Design review of a nanobody against a SpoVG family protein

The target was a SpoVG family protein: MSIECIKFQSVNKGTFIGYADFYIPKTGLEIYGCQLFQKDGKRWINMPAREYAGEQGEKKYAPHLRYRDPAHKELFNEYALKAIDKKCAELASQSATKPPMEEVPF

The starting nanobody, numbered sequentially rather than by an antibody scheme, was: QVQLVESGGGLVQAGGSLRLSCAASGITVSDNILAWYRQDPGKQRALVARIFSAGVTTYDDSVKGRFTISRDNAKNTVHLQMNSLKPEDTAVYYCNAFDYSRATAYWGQGTQVTVSS

Structure prediction before any mutation:
Amino acid sequence: MSIECIKFQSVNKGTFIGYADFYIPKTGLEIYGCQLFQKDGKRWINMPAREYAGEQGEKKYAPHLRYRDPAHKELFNEYALKAIDKKCAELASQSATKPPMEEVPF
Amino acid sequence: QVQLVESGGGLVQAGGSLRLSCAASGITVSDNILAWYRQDPGKQRALVARIFSAGVTTYDDSVKGRFTISRDNAKNTVHLQMNSLKPEDTAVYYCNAFDYSRATAYWGQGTQVTVSS
Repeated sequence: MSIECIKFQSVNKGTFIGYADFYIPKTGLEIYGCQLFQKDGKRWINMPAREYAGEQGEKKYAPHLRYRDPAHKELFNEYALKAIDKKCAELASQSATKPPMEEVPF
Repeated sequence: QVQLVESGGGLVQAGGSLRLSCAASGITVSDNILAWYRQDPGKQRALVARIFSAGVTTYDDSVKGRFTISRDNAKNTVHLQMNSLKPEDTAVYYCNAFDYSRATAYWGQGTQVTVSS
């Protein structure tokens, strides 16, 4: 199973780390707005969701997408997390490949 | 504020060992990507070793079997154990961290490693 991370955008709100967009070559599907969470060394991905108000005014979320089979959800999470890691490693490497800064005498 | 401070560099004879340390603040090493890079004069920094938040490690081919990246989560430090050192390992070594929550990479000041024949 192959999943590519198209984009990662940090949010930095406690356990909610950021948004990630994915491309799944086998299906041709692009999924935008998945959410990366991290707590106590554990990470997971939630599907894009709409926000709505519960009966007591509290925020609630309904996913736009779900896997019918929980085993497929687990595989998606495994490969999506690897895709995010690969994307972020590439971003880190890009910061290392900048040419040496040349001091301008004027 | 993210700060990375390297230490443990120095002069060592070929065949010797050094252990580099990187003390991190403002970033949790167990939750992010940590790495060691080296830089030769006039060149871009090159990856030596990387450790991901899940604990998976990757190495440049030239150092496999000789160098080991590790971390101490309690002290929030990352290490590079450098064994069987060669003169071509001579370089400035930098600690690098990619912070997922900021989508940004940070760098330390570097520590010189010099391996004499």

Every structure and outcome here came from computational prediction, and none was confirmed by experiment.

The first trial made the change F98→M in the binder's CDR3, where the phenylalanine had rested against C88, L91 and A92 on a target helix. Frankly, the mutant looked like a large step backward in the prediction. No reliable binding arrangement emerged for it. Methionine is also hydrophobic, so this patch probably needed the breadth and rigidity of the ring as well.

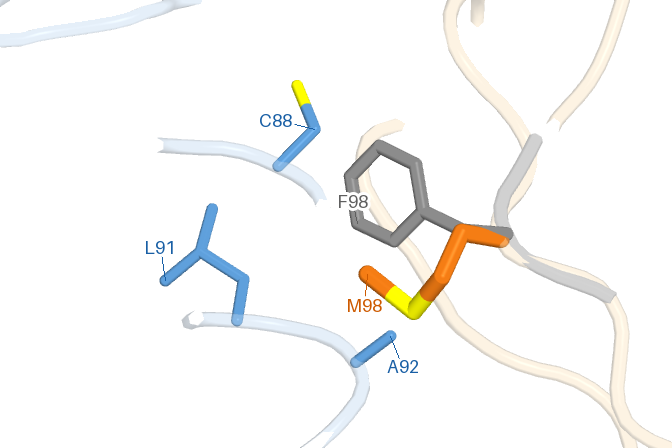
F98→M is overlaid on the earlier design's pose beside target C88, L91 and A92, with the old side chain gray, the new one orange and target residues blue. Each close-up shows one of several predicted models, with close polar atoms joined by dashes; the text counts only contacts that most of the models share.

Trial 2 made S30→R in CDR1, where the serine had no consistent contact with the target. The variant was predicted to perform better than the starting design and became the incumbent. The arginine lay against target D40 and G41. Its length probably let it reach this loop, where a positive charge would suit the acidic D40, although no salt bridge was modelled.

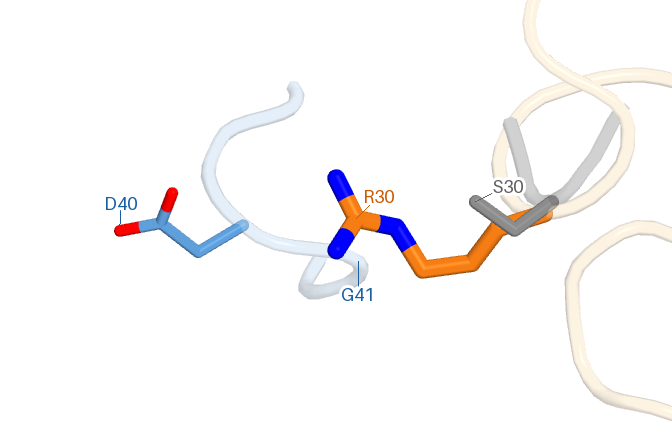
S30→R is shown with target D40 and G41.

Trial 3 made Y100→R in CDR3, replacing a tyrosine that hydrogen-bonded to target D85 and leaned on C88. The change made predicted binding far worse, and the nanobody could not be placed with confidence. Arginine might have seemed a natural partner for D85, but its charge apparently could not substitute for an aromatic ring tipped with a hydroxyl.

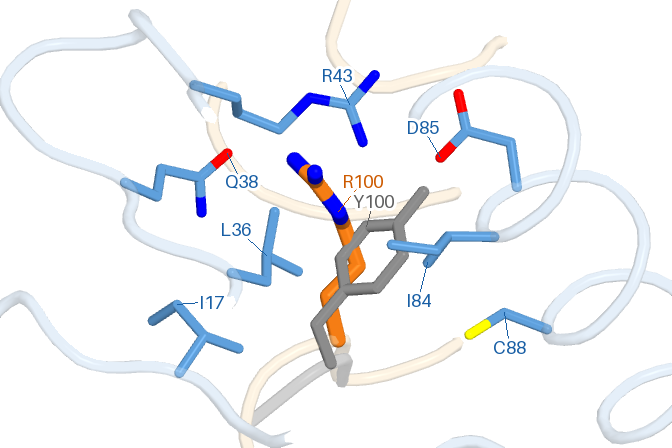
Y100→R is overlaid on the earlier design's pose among target residues including I84, D85 and C88.

Trial 4 made S53→I in CDR2, where the serine only grazed target Q38 and R43. Carrying this change, the modelled complex appeared less stable than the incumbent. The isoleucine settled against R43, binder I33 gained contact with target D85 and A89, and binder Y100 reached target F8. However, binder D31 lost its backbone hydrogen bond to Q38. The branched side chain may have nudged the neighbouring loops into a poorer fit despite the added contact.

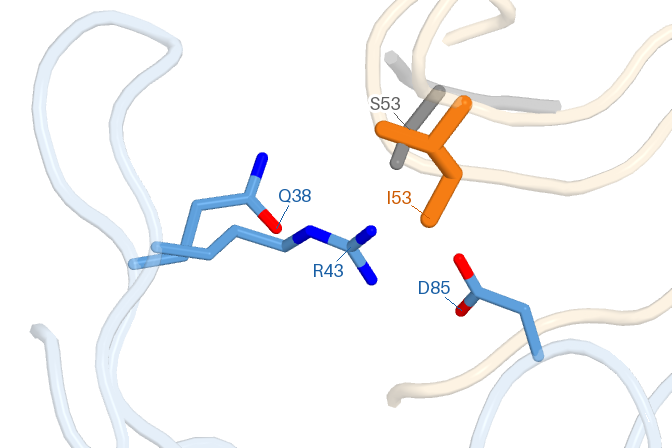
S53→I is shown with target Q38, R43 and D85.

Trial 5 made I33→P in CDR1, at a residue that sat against target C88. The variant was predicted to engage the target far less strongly than the incumbent did, and it had no dependable docking position. Proline restricts the backbone and lacks an amide hydrogen, so it may have distorted the end of the loop while also removing the isoleucine's hydrophobic contact.

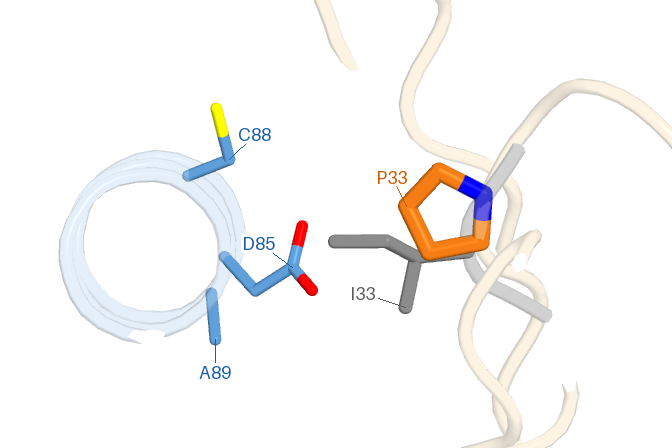
I33→P is shown with target D85, C88 and A89.

Trial 6 made D31→Y in CDR1. The aspartate had touched target Q38 and formed a backbone hydrogen bond with it. In the prediction the mutant looked like a wash, and the incumbent stayed. The tyrosine lay against target Q38 and G41, and binder Y100 picked up target F8, but the hydrogen bond disappeared and binder R30 left target D40 and G41. The gains and losses plausibly cancelled.

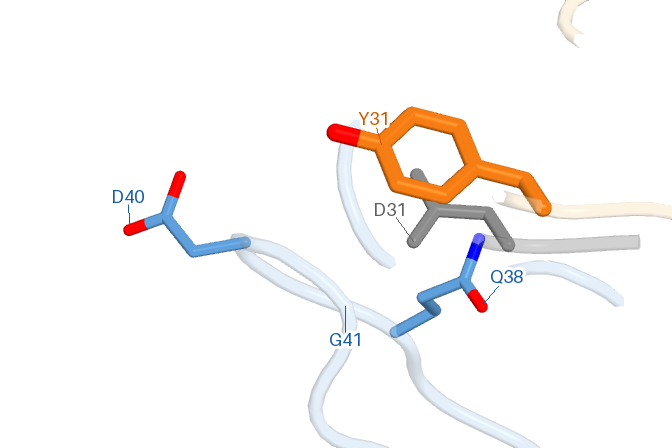
D31→Y is shown with target Q38, D40 and G41.

Trial 7 made R50→I in CDR2, where the arginine lay along target A89 and hydrogen-bonded to S93. Against the target, the variant was computed to perform worse than the incumbent. Isoleucine only brushed A89, and a hydrogen bond from binder Y37 to S93 also went, although binder Y100 gained target F8. A short nonpolar side chain probably could not serve this polar spot on the helix.

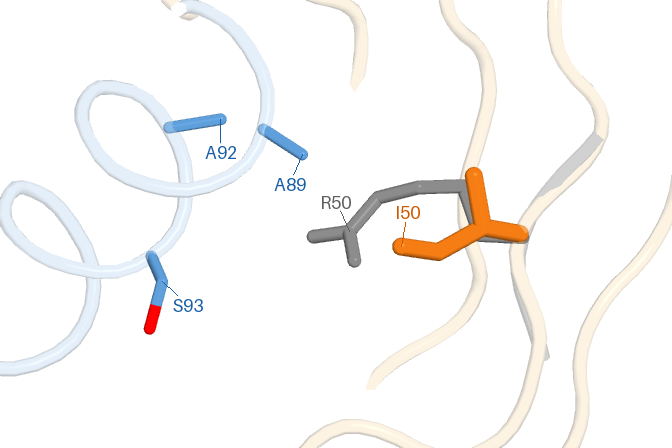
R50→I is shown with target A89, A92 and S93.

Trial 8 made D31→E, lengthening by one carbon the CDR1 residue that met target Q38. This made the nanobody's predicted binding worse. Glutamate kept both the Q38 contact and the backbone hydrogen bond, and added a hydrogen bond to the backbone of target D40. These contacts did not explain the decline, though bringing a negative charge toward D40 may have carried a cost.

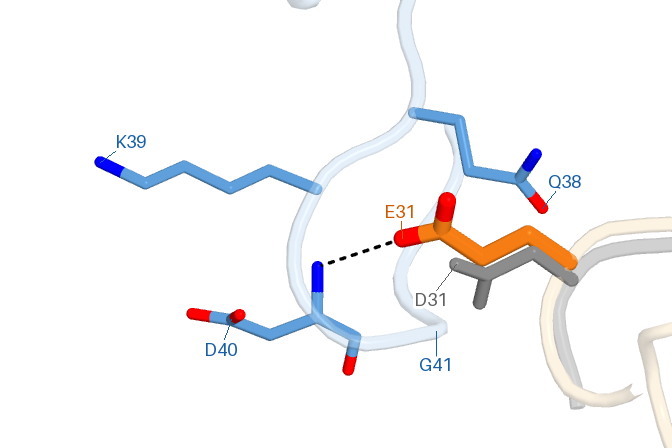
D31→E is shown with target Q38, K39, D40 and G41.

Trial 9 made S101→D in CDR3. The serine had formed a backbone hydrogen bond with target S10 and touched N12. With aspartate there, the computed complex appeared far less stable than the incumbent, and its geometry was uncertain. A backbone bond requires a close approach, which may have left too little room or water for a larger, charged side chain.

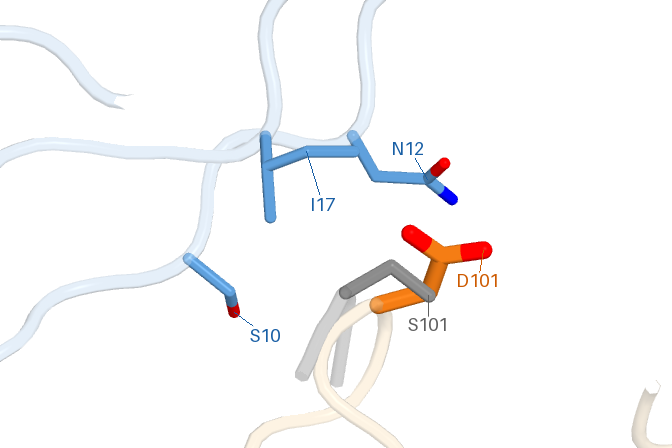
S101→D is shown with target S10, N12 and I17.

Trial 10 made R30→Y, replacing the CDR1 arginine that reached target D40 and G41. The variant was modelled as engaging the target far less strongly than the incumbent did. Tyrosine, like the original serine, found no lasting contact. This suggested that arginine's advantage came from its charge or flexible reach and that bulk alone was insufficient.

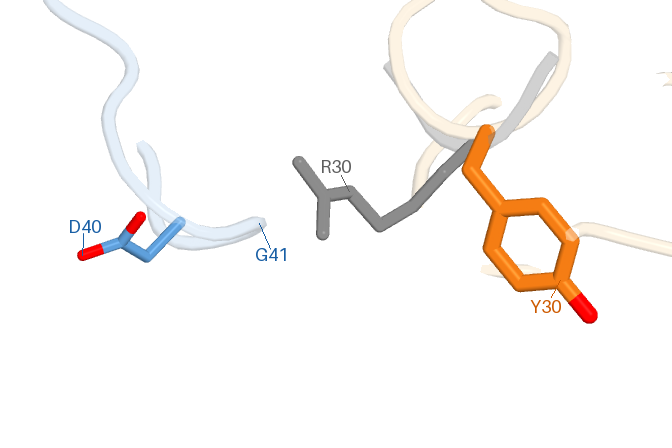
R30→Y is shown with target D40 and G41.

Trial 11 made F98→P, at the CDR3 ring that covered target C88, L91 and A92. As predicted structures went, the mutant looked like a long step backward, with no trustworthy binding mode. Proline could hardly fill the same space and may also have bent the loop. Together with the methionine result, this pointed to a need for the aromatic ring.

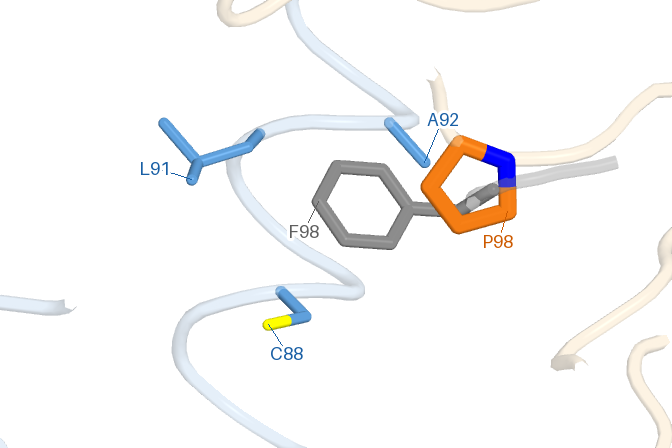
F98→P is overlaid on the earlier design's pose beside target C88, L91 and A92.

Trial 12 made R50→K, keeping a positive charge at the CDR2 position that met target A89 and S93. Against the target, the variant was predicted to perform far worse than the incumbent, and no convincing complex emerged. Both lysine and isoleucine lack arginine's flat, hydrogen-bonding guanidinium group, which was probably the important feature. The contacts did not reveal why lysine cost more.

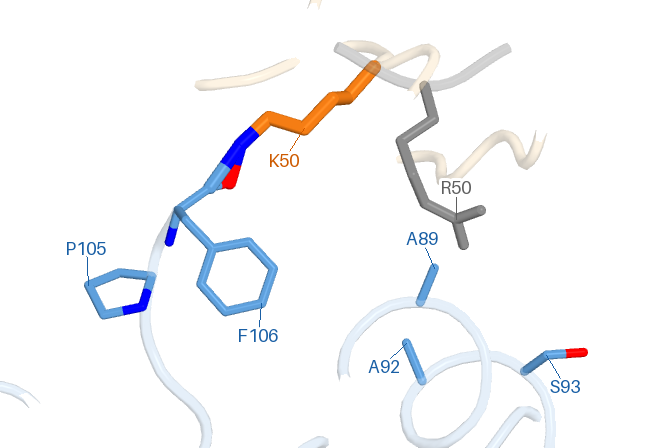
R50→K is shown with target A89, A92, S93, P105 and F106.

Trial 13 made A54→D in CDR2, where the alanine had only slight contact with target R43. The change improved predicted binding, and this design, which also carried R30, became the incumbent. The contacts did not account for the gain, since the aspartate's only notable feature was its closeness to the like-charged target D85. Longer-range attraction to target R43 and K82 may have outweighed that repulsion.

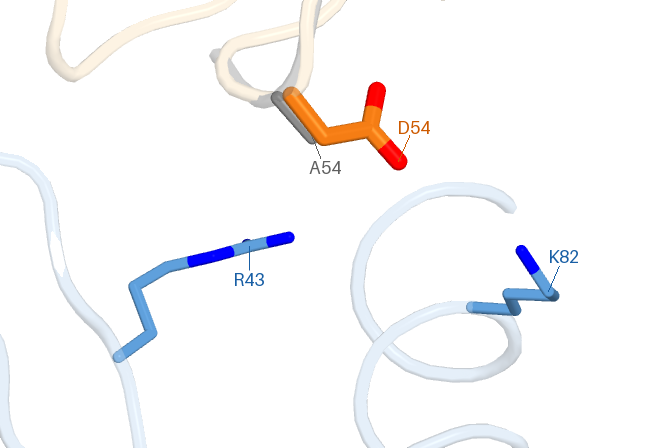
A54→D is shown with target R43 and K82.

Trial 14 made S53→P next door, where the serine just skimmed target R43. Carrying the proline, the modelled complex appeared more stable than the incumbent, and the change was kept alongside R30 and D54. Proline pressed against R43, binder D54 formed a salt bridge with target K82, and binder R45 reached target P100. Binder D31 exchanged its backbone hydrogen bond to target Q38 for another hydrogen bond to the same residue. Proline probably held CDR2 in a shape that aimed D54 at the lysine.

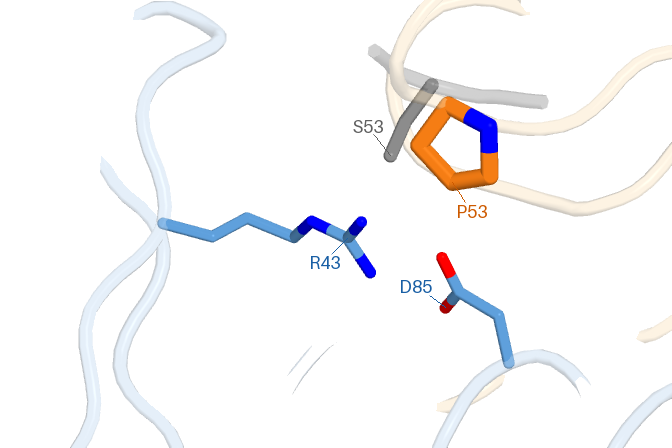
S53→P is shown with target R43 and D85.

Trial 15 made Y100→D in CDR3. By then the tyrosine nestled among target F8, I84 and C88 while hydrogen-bonding to D85. The variant was expected to engage the target far less strongly than the incumbent did, and it could not be docked reliably. Aspartate likely left the hydrophobic patch uncovered and repelled D85. With arginine also costly, loss of the ring seemed the common cause.

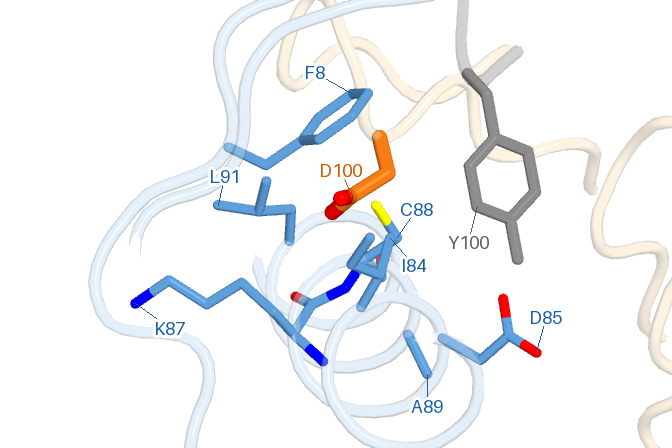
Y100→D is overlaid on the earlier design's pose among target residues including F8, I84, D85 and C88.

Trial 16 made N96→D at the base of CDR3, where the asparagine scarcely met target A92 and S95. The mutant looked like a major setback in the prediction. Aspartate made no consistent contact, and the nanobody shifted on the target, separating binder R30 from target D40, binder R45 from target P100, and binder Y100 from target F8. A charge in this possibly sheltered spot may have disturbed the seating of the whole binder.

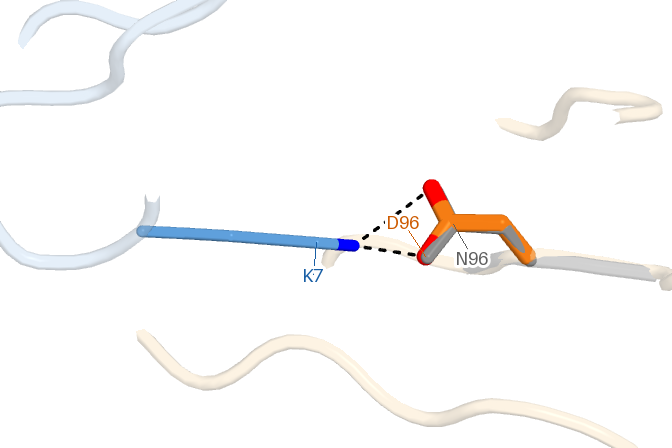
N96→D is shown with target K7, with the old binder overlaid on the new pose.

Trial 17 made T58→D in CDR2, at a threonine with no regular target contact. The variant was predicted to perform on par with the incumbent and was not kept. Aspartate likewise stayed clear of the target, which probably explained the tolerance. Binder R45 lost target P100 and binder R50 lost its hydrogen bond to target S93, so that bond alone seemed unlikely to explain the value of R50.

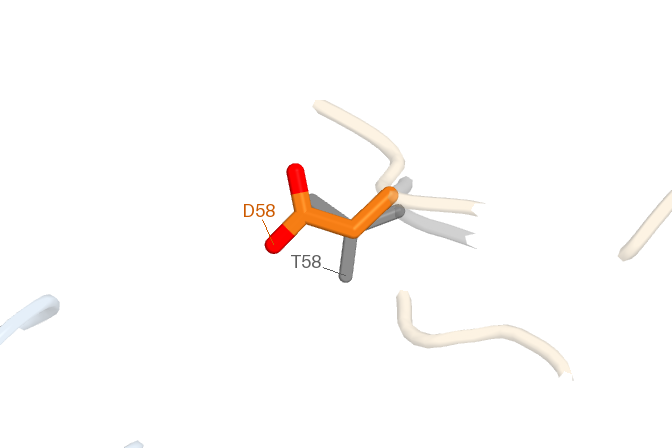
T58→D is shown with no target residue near enough to draw.

Trial 18 made F52→Y in CDR2, adding a hydroxyl to the ring that lay on target D85 and A89. The change left predicted binding about the same, and the incumbent remained. Tyrosine covered the same residues, while binder R45 lost target P100. The shared ring apparently did the work, with the hydroxyl finding no partner on the target.

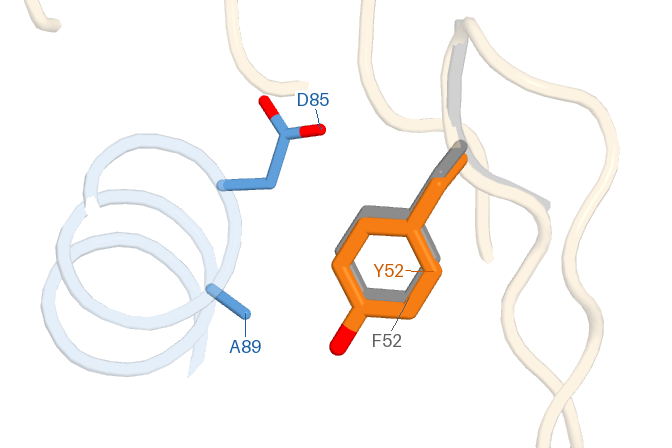
F52→Y is shown with target D85 and A89.

Trial 19 made P53→Q, replacing the CDR2 proline that rested on target R43. With glutamine, the computed complex appeared less stable than the incumbent. The new residue still touched R43 and hydrogen-bonded both to it and to the backbone of target G41, while binder A103 gained target F8. However, binder D31 lost its hydrogen bond to target Q38, and binder R45 lost target P100. The added bonds probably could not repay the loss of proline's hold on the loop.

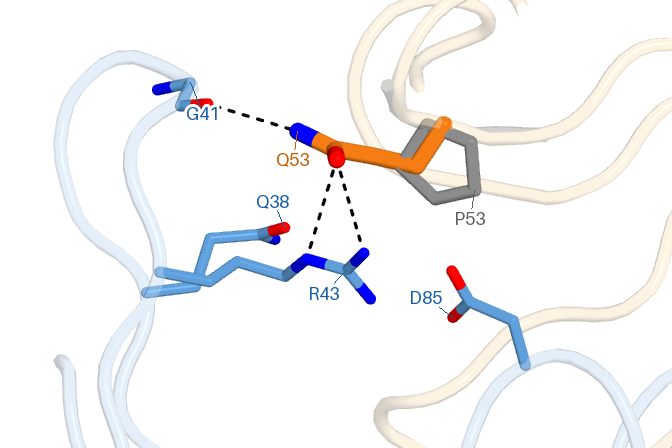
P53→Q is shown with target Q38, G41, R43 and D85.

The best design overall came from trial 14 and carried S30→R, S53→P and A54→D. It was predicted to bind far better than the starting nanobody, with a confidently modelled interface.

Its sequence was: QVQLVESGGGLVQAGGSLRLSCAASGITVRDNILAWYRQDPGKQRALVARIFPDGVTTYDDSVKGRFTISRDNAKNTVHLQMNSLKPEDTAVYYCNAFDYSRATAYWGQGTQVTVSS

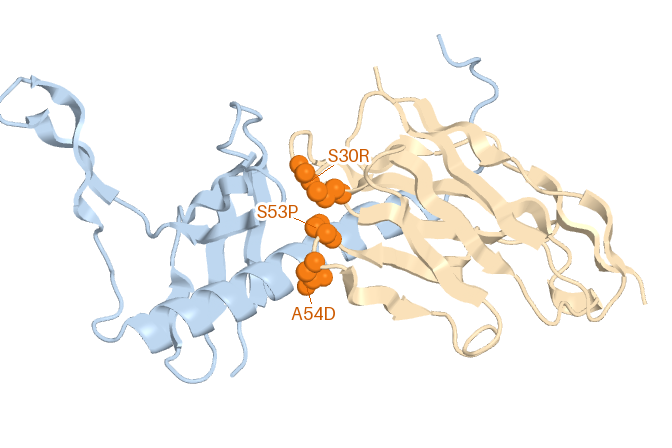
The whole final complex is shown with the target pale blue, the binder pale orange and the side chains that differ from the start as orange spheres.

The predictions favored a binder that covered the target's helical face from K82 to T97, with aromatic rings at the centre. Binder F98 sat over target C88, L91 and A92, and binder Y100 met target F8, I84 and C88 while bonding to D85. Binder position 52 accepted either phenylalanine or tyrosine. The binder also did best with arginine at 50, isoleucine at 33, a small serine at 101 and a neutral asparagine at 96, although the last three each faced only one alternative. Framework residues Y37, Q44, R45 and W107 met the target between S93 and P100 but were never varied.

The predicted gains came at the edges, from binder positions that had made little or no contact. These favored arginine at 30 for the target's D40 and G41, proline at 53 against target R43, and aspartate at 54 toward target K82. The predictions argued against removing the rings at binder 98 and 100, placing proline at 33 or 98, adding negative charge at 96, 100 or 101, and treating lysine as a stand-in for R50. Extra contacts alone were a poor guide, since glutamate at 31 and isoleucine or glutamine at 53 each added some and still lowered predicted binding.